# Fitting an antibody Fv to a helical surface of CbpM

The site on the bacterial chaperone modulatory protein CbpM mixed methionines and aromatic rings with acidic side chains. A binder had to cover the greasy surface without leaving nearby carboxylates short of water or polar partners. All structures and binding changes here were computed, not measured.

Target: MLTIEDCIAMSDLTEEEVEAIAEHEHLPMMAALEMGWFLVQTPEGEERVRIMIADDIAAAEAREDYARAARLKRTLRRYVEAHNHIQQ

Starting Fv: VH: EVQLVQSGAEVKKPGSSVKVSCKASGGRANIKAISWVRQAPGQGLEWMGGIITIRDTTNYAQKFQGRVTITADESTSTAYMELSSLRSEDTAVYYCARLPPFVFIVSGGLASWGQGTLVTVSS VL: NFMLTQPHSVSESPGKTVTISCTRSSGSIGDNPVYWYQQRPGSAPTTVIYRNNQRPSGVPDRFSGSIDSSSNSASLTISGLKTEDEADYYCQSGDDSLNAAVFGGGTKLTVL

A model of the two together, with the target as the first chain:
């Protein structure tokens, strides 16, 4: 049986990216991982994930969770760098 | 996004072998899990086998067992499918496609399909 | 092992709804997830439904998938048909006992 950490390590996503998807969609981490994997296989899905991370930043700022917002901003930067066709 | 680019079309004689390549590029490009599917002219999709490289797992459709070999070279982000003892009925377009590496090859769905490689087997 | 059976062809008028069935011959359709692929002439397949009923981003919401345990089948439903939906459609599932992915025979959708 693979752990969630093993599954993430096998994927095209980072743990931080999966966490951001899980937060946005209110999903368990394994479901978020699968959703994220299928999304990042297309340009439209890559853009959808970027929007999810951006929405999470806005939500964290709205609830004054500035530590979480800072982590999400780093996640977004790394995500955009890894996906050359996404503009920030 | 990850893109899969396959090697060019090939014409082969019966009894020979063909080796088709499938290179991943873009984003976090990798070939951690690749499935191979072929399509004879006018026919449907037929699964041949797949590989999950990080788990060192390879599985083949029973029809091709003994004739197909699927391998991967992570250093070049390239997967290969080799089919031996070619017959005229092996004439088909051969596709590679990515699947989630965290599932079993047989239970995973396919995404990021390559463009296809036409292999023609004729005398 | 099992087979997935699809109708050879279906047709319907623009704006209408079509359903393409995918019937599993033995064992339960619910034993493994079902995936659907669209293939336009001369093109590689693309995924339109993953894990029974989920749409990848970029796939219109008029595409939907479902599972029916009583008929042991999966279905792809396309509402508001458009001429660009004219394509071949394949379902796919897995057979754990043989360690094999299984494709349906394919359905040609014609939009008249």
């Amino acid at each position: 049986m693979l752990t969630i950490e093993d599954c993430i390590a096998m994927s095209d996503l980072t743990e931080e990216e999966v966490e951001a998807i899980a937060e946005h969609e209110h999903l368990p981490m394994m479901a978020a991982l699968e959703m994220g994997w299928f999304l990042v296989q297309t340009p439209e899905g890559e853009e959808r994930v970027r929007i999810m991370i951006a929405d999470d930043i806005a939500a964290a700022e709205a609830r004054e969770d500035y530590a979480r917002a800072a982590r999400l901003k780093r996640t977004l930067r790394r995500y955009v760098e890894a996906h050359n066709h996404i503009q920030q | 996004e990850v893109q899969l680019v396959q090697s060019g079309a090939e014409v082969k004689k019966p009894g020979s072998s063909v080796k088709v390549s499938c290179k991943a590029s873009g984003g976090r490009a990798n070939i951690k899990a690749i499935s191979w599917v072929r399509q004879a002219p006018g026919q449907g999709l037929e699964w041949m086998g797949g590989i999950i490289t990080i788990r060192d797992t390879t599985n083949y459709a029973q029809k091709f067992q003994g004739r197909v070999t699927i391998t991967a070279d992570e250093s070049t982000s390239t997967a290969y499918m080799e089919l031996s003892s070619l017959r005229s009925e092996d004439t088909a377009v051969y596709y590679c496609a990515r699947l989630p590496p965290f599932v079993f090859i047989v239970s995973g769905g396919l995404a990021s399909w390559g463009q296809g490689t036409l292999v023609t087997v004729s005398s | 092992n099992f087979m997935l059976t699809q109708p050879h062809s279906v047709s319907e008028s623009p704006g209408k709804t079509v359903t393409i069935s995918c019937t599993r011959s033995s064992g339960s359709i619910g034993d493994n997830p079902v995936y659907w692929y669209q293939q336009r002439p001369g093109s590689a397949p693309t995924t339109v439904i993953y894990r029974n009923n989920q749409r990848p981003s970029g796939v219109p919401d008029r595409f939907s998938g479902s599972i029916d345990s009583s008929s042991n089948s999966a279905s792809l439903t396309i509402s508001g048909l458009k001429t660009e939906d004219e394509a071949d459609y394949y379902c796919q599932s897995g057979d754990d006992s043989l360690n094999a992915a299984v494709f349906g025979g394919g359905t040609k959708l014609t939009v008249l």

Numbering is sequential along each chain. Binder residues are labelled VH or VL; all others belong to the target.

## Variant 1

Following VH T53S and V106D, predicted binding was reduced relative to the starting design, the initial running best. Neither original residue had held a steady target contact, and the variant could not be placed reliably, so contacts did not explain the loss.

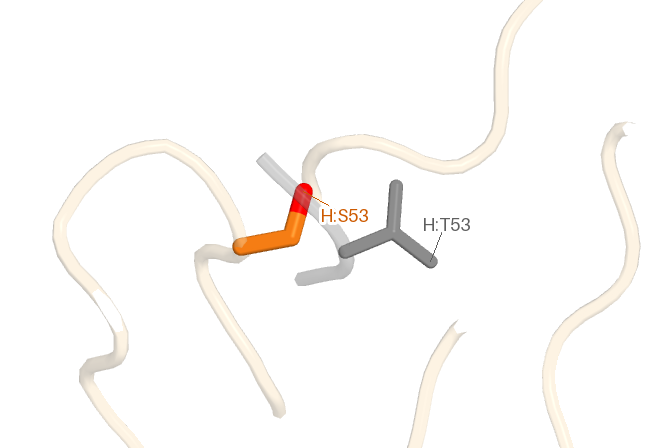
VH T53S, with no target residue near enough to draw; close-ups show old side chains in gray, new ones in orange and target residues in blue. The close-ups each come from a single predicted structure, whose polar contacts are dashed; the text follows the consensus of the predictions, so the two can differ.

## Variant 2

Predicted binding after VH G27W, I54F and P101S: reduced. VH Gly27 had grazed Ala82, VH Ile54 had rested on Met10, and VH Pro101 on Met10 and Trp37. No dependable pose emerged, but disturbed packing around Met10 was a plausible cause.

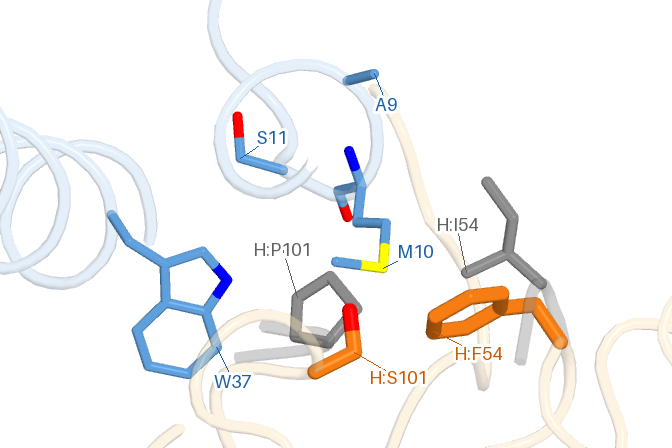
VH P101S and I54F with target Ala9, Met10, Ser11 and Trp37.

## Variant 3

The variant with VH N30K, VH P100L and VL S57Y was predicted to bind about as strongly as the running best and was not kept. VH Leu100 preserved packing on Trp37 and Phe38, while VL Tyr57 lay against Leu39 instead of Glu44. VH Lys30 lost the asparagine's hydrogen bond to Asp12, perhaps offset by new contacts elsewhere.

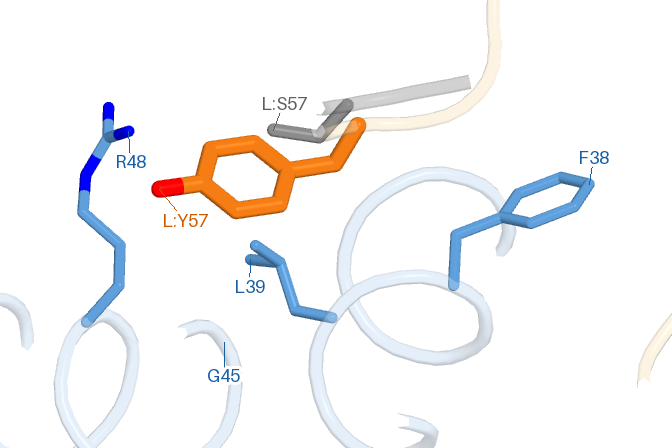
VL S57Y near target Phe38, Leu39 and Arg48, with the old binder overlaid on the new pose.

## Variant 4

Following VH R28G, VL Y50R and VL S57F, modelled binding was essentially unaltered, and the starting design stayed. The salt bridges from VH Arg28 to Glu17 and VH Arg98 to Asp12 disappeared. In possible compensation, VH Lys32 paired with Asp12, and VL Phe57 spread across Leu39, Glu44 and Arg48. VL Arg50 still covered Phe38.

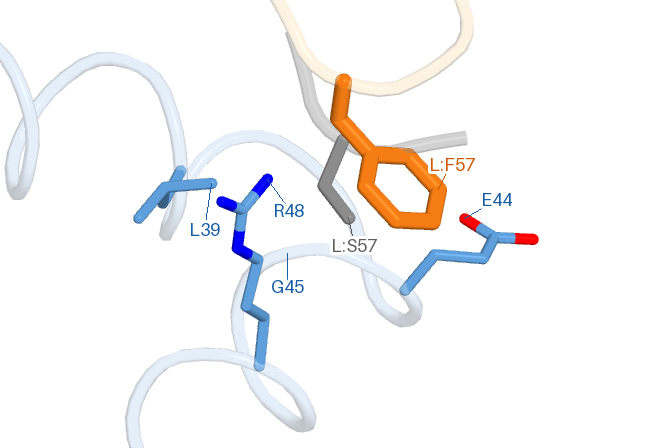
VL S57F with target Leu39, Glu44 and Arg48.

## Variant 5

Computed binding after VH R28H, L99I and S112R: reduced. VH Arg28 had paired with Glu17, VH Leu99 had brushed Trp37, and VH Ser112 had hydrogen-bonded to Gln41. The new pose was uncertain. Since variant 4 had tolerated losing that arginine, its removal alone seemed an incomplete explanation.

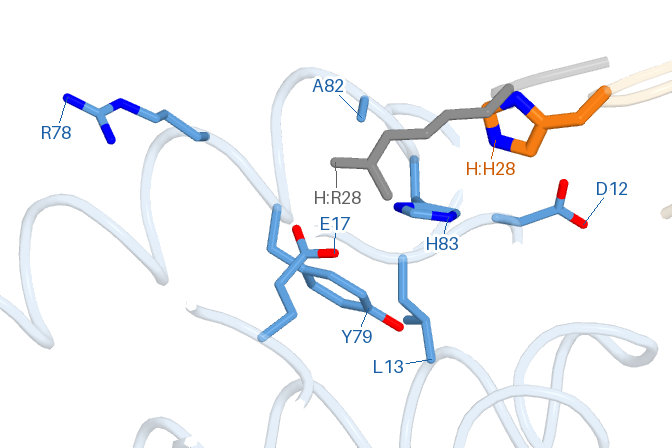
VH R28H with target Asp12, Glu17 and Ala82.

## Variant 6

The VH P101S and F102H variant was predicted to bind less strongly than the running best. The original pair had covered Met10 and Trp37, with VH Phe102 also reaching Cys7, Ser11, Leu33 and Glu34. More polar side chains may have suited this largely nonpolar patch poorly, though no reliable pose confirmed it.

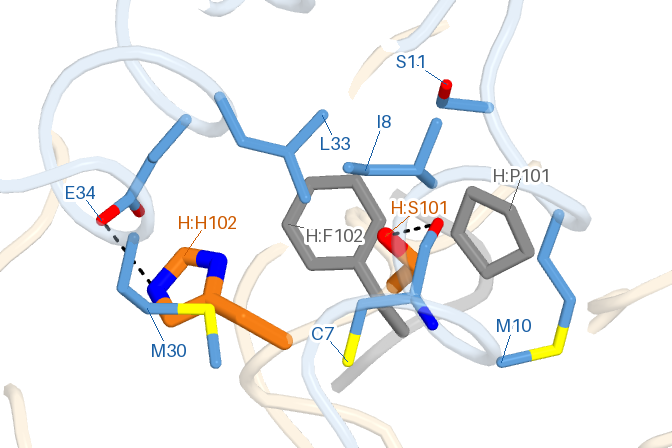
VH F102H and P101S with target Cys7, Met10, Leu33 and Glu34.

## Variant 7

Following VH L99R and S112F, predicted binding was about the same, and neither was retained. VH Arg99 only skimmed Trp37, as leucine had. VH Phe112, lacking a hydroxyl, replaced the hydrogen bond to Gln41 with packing.

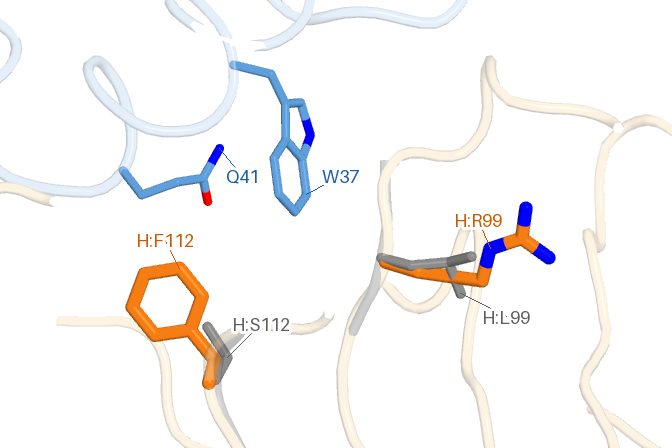
VH S112F and L99R near target Trp37 and Gln41, with the old binder overlaid on the new pose.

## Variant 8

Modelled binding after VH R55K and R98K: reduced. VH Arg55 had lain against Met10, while VH Arg98 had paired with Asp12, packed against Trp37 and hydrogen-bonded to Gln41. The variant had no trustworthy pose. Because lysine preserved the charge, arginine's reach or flat, hydrogen-bonding head probably mattered at one or both positions.

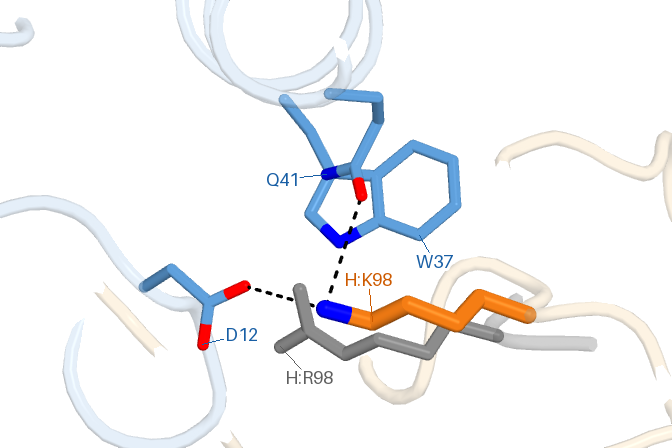
VH R98K with target Asp12, Trp37 and Gln41.

## Variant 9

The VH P100V and F102G variant was predicted to bind far more strongly and became the running best. Locally, it gave up contacts: VH Val100 kept Phe38 but not Trp37, and VH Gly102 merely grazed Cys7 and Met30 where phenylalanine had packed broadly.

The pose shifted, however, bringing VH Ala33 onto Met10, VH Val2 onto Gln41 and VH Asn30 to the Ser11 backbone. Removing a bulky ring and a rigid proline may have let CDR-H3 settle differently, although neither substitution was tested alone.

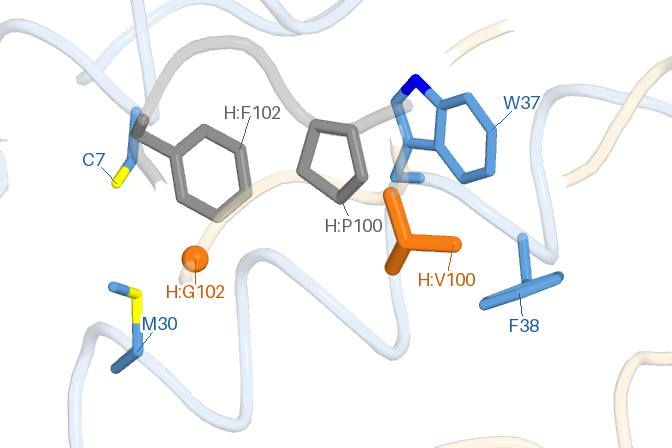
VH F102G and P100V near target Cys7, Met30, Trp37 and Phe38, with the old binder overlaid on the new pose.

## Variant 10

Following VH I54V, VL Y50W and VL S57A, predicted binding was greatly reduced. VH Val54 still met Asp6, VL Trp50 still met Glu34 and Phe38, and VL Ala57 touched Thr42 instead of Leu39. VH Val100 and VH Ala111 both lost Phe38, suggesting that the larger indole might have crowded them away.

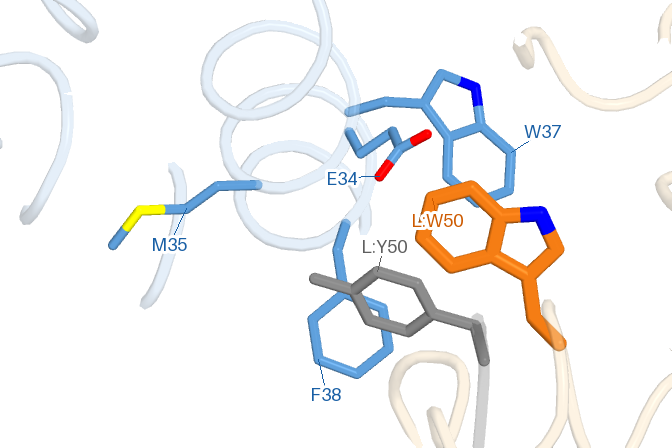
VL Y50W with target Glu34, Met35, Trp37 and Phe38.

## Variant 11

Computed binding after VH L99A, VH V103A and VL A100E: improved, and all were carried forward. The new alanines touched the target only lightly, like their predecessors, and VL Glu100 made no steady contact. The benefit was probably indirect: VH Val100 gained packing on Glu34 and VL Tyr35 hydrogen-bonded to it, although VH Arg28 lost Glu17.

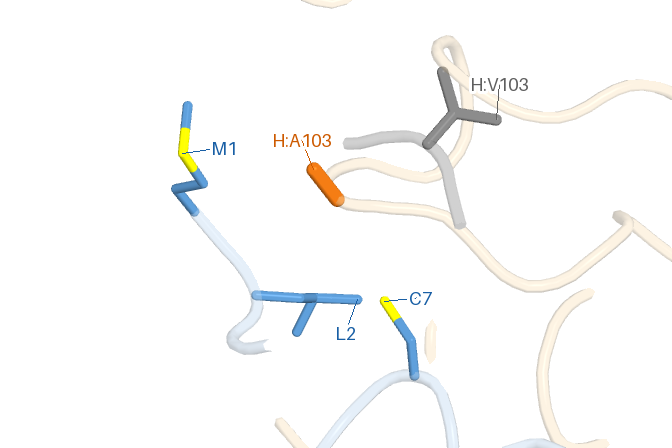
VH V103A with target Met1, Leu2 and Cys7.

## Variant 12

The VH R55Y and G102N variant was predicted to bind less strongly than the running best. VH Tyr55 added packing on Leu2 but replaced the salt bridge to Asp6 with a hydrogen bond. VH Asn102 made only glancing contacts. The lost charge pairing was a likely cost.

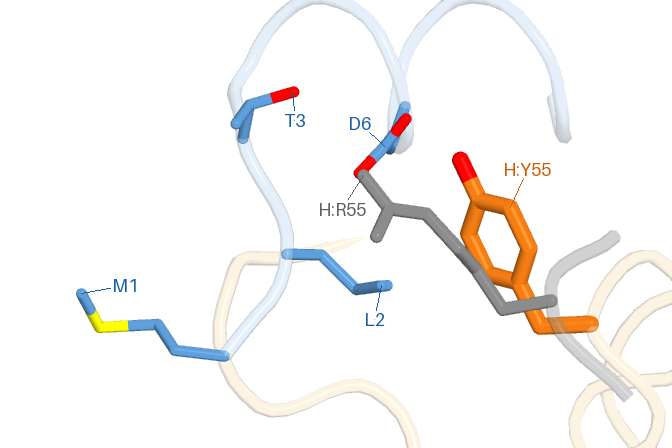
VH R55Y with target Leu2, Thr3 and Asp6.

## Variant 13

Following VH K32V and I52L, modelled binding fell sharply. VH Val32 kept Met10 but, with no side-chain donor, lost the hydrogen bond to the Ala9 backbone. VH Leu52 lay against Met10 rather than Leu2. Either change could have contributed.

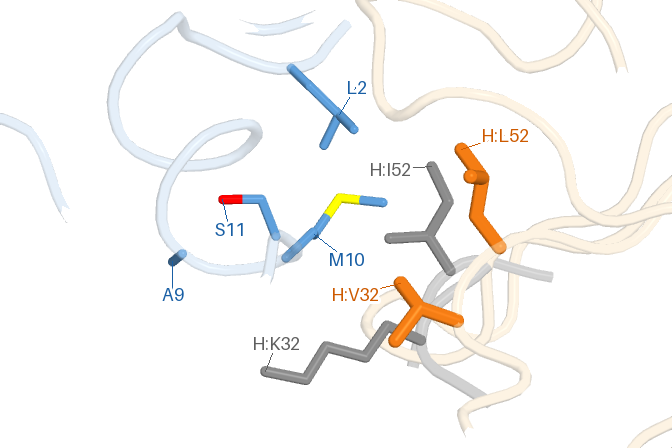
VH K32V and I52L with target Leu2, Ala9, Met10 and Ser11.

## Variant 14

Predicted binding after VH N30H, K32V and R55H: greatly reduced. VH His30 remained marginal at Asp12, VH Val32 again lost the Ala9 bond, and VH His55 hydrogen-bonded to Asp6 without a salt bridge. This second large loss with VH K32V implicated the lysine without isolating it.

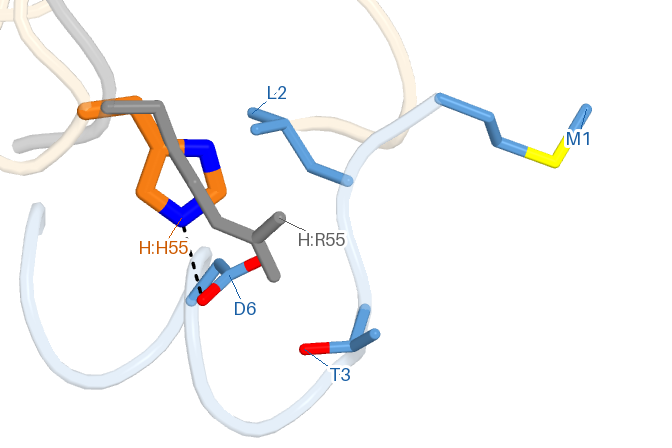
VH R55H with target Leu2, Thr3 and Asp6.

## Variant 15

The VH P101L and VL R51F variant was predicted to bind far less strongly than the running best. VH Leu101 kept Met10 and Ser11 but lost Cys7 and Trp37, suggesting that proline's compact ring fitted better. VL Phe51 still covered Ala31 and Glu34 but offered the carboxylate no countercharge.

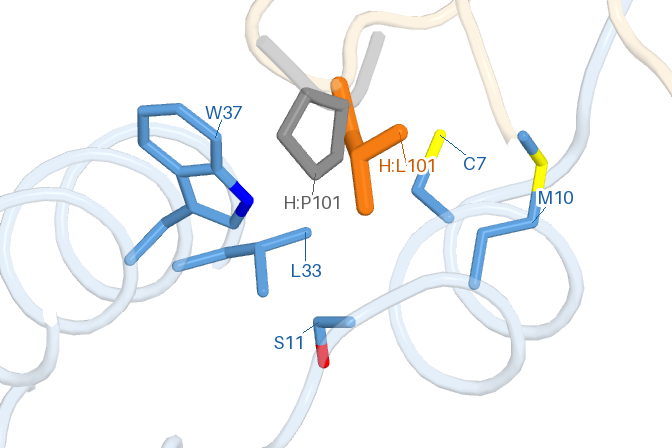
VH P101L with target Cys7, Met10, Ser11 and Trp37.

## Variant 16

Following VH R28S and N30E, computed binding was reduced. VH Ser28 lost arginine's hydrogen bond to the Ala82 backbone, and VH Glu30 lost a light contact with Asp12. Making CDR-H1 more negative beside that aspartate may have been unfavorable.

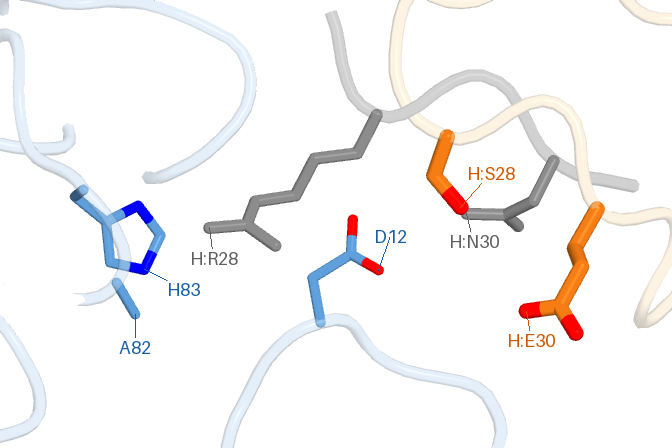
VH R28S and N30E with target Asp12, Ala82 and His83.

## Variant 17

Modelled binding after VH V106P and G108S: improved, giving a new running best. Neither position had made steady contact before, and only VH Pro106 now brushed Leu2. Elsewhere, VH Phe104 gained packing on Leu2 and VH Arg28 paired with Asp12, while VH Pro101 lost Ser11. The substitutions may have steadied a favorable loop shape.

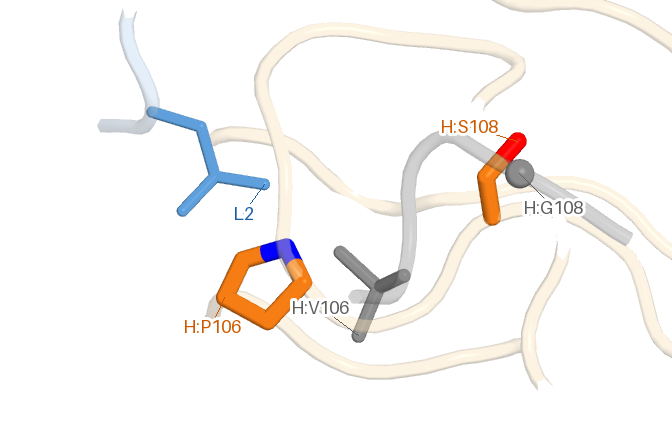
VH V106P and G108S near target Leu2, with the old binder overlaid on the new pose.

## Variant 18

The VH I54M and A103V variant was predicted to bind less strongly than the running best. VH Met54 reached Asp6 as well as Ala9, and VH Val103 packed against Met1 and formed a backbone hydrogen bond with Leu2. VH Phe104 lost its packing on Leu2, which may have outweighed these additions.

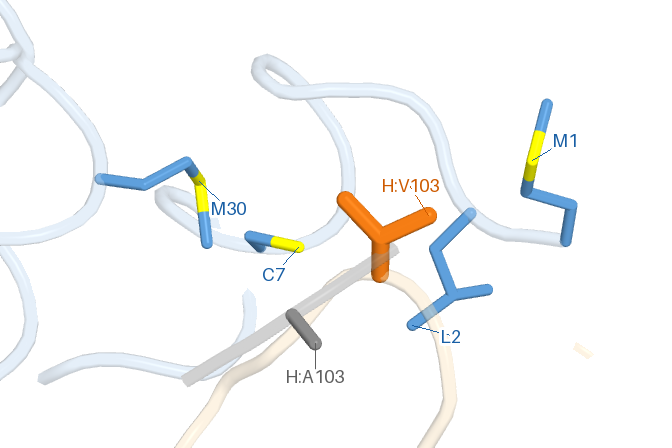
VH A103V with target Met1, Leu2, Cys7 and Met30.

## The resulting design and the target's preferences

Variant 17 was the overall best, with a confidently modelled interface and far stronger predicted binding than the start. It carried VH L99A, P100V, F102G, V103A, V106P and G108S, plus VL A100E.

Final Fv: VH: EVQLVQSGAEVKKPGSSVKVSCKASGGRANIKAISWVRQAPGQGLEWMGGIITIRDTTNYAQKFQGRVTITADESTSTAYMELSSLRSEDTAVYYCARAVPGAFIPSSGLASWGQGTLVTVSS VL: NFMLTQPHSVSESPGKTVTISCTRSSGSIGDNPVYWYQQRPGSAPTTVIYRNNQRPSGVPDRFSGSIDSSSNSASLTISGLKTEDEADYYCQSGDDSLNEAVFGGGTKLTVL

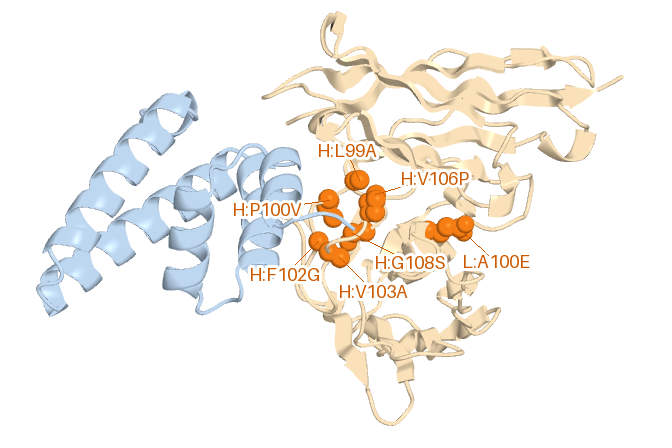
The final complex, with the target pale blue, the binder pale orange and side chains that differ from the start as orange spheres.

The predictions favored compact nonpolar residues at the center: VH Pro101 against Cys7, Met10, Leu33 and Trp37, VH Ala33 and VH Ile52 against Met10, and VH Val100 and VH Ala111 against Trp37 and Phe38. Aromatic rings flanked them, with VH Phe104 at the target's N-terminus and VL Tyr50 over Met35 and Phe38.

Around this core, they favored positive charges and hydrogen-bond donors: VH Arg55 for Asp6, VH Arg28 and VH Lys32 for Asp12, VL Arg51 and VL Tyr35 for Glu34, and VH Arg98 for Gln41. Small residues at VH 99, 102 and 103 and proline at VH 106 accompanied the gains, probably through loop fit.

Because substitutions came in groups, individual roles remained inferences. With that limit, the predictions argued against replacing VH Pro101, enlarging VL Tyr50 to tryptophan, placing an acid near Asp12, or removing the positive charge at VH 32, VH 55 or VL 51.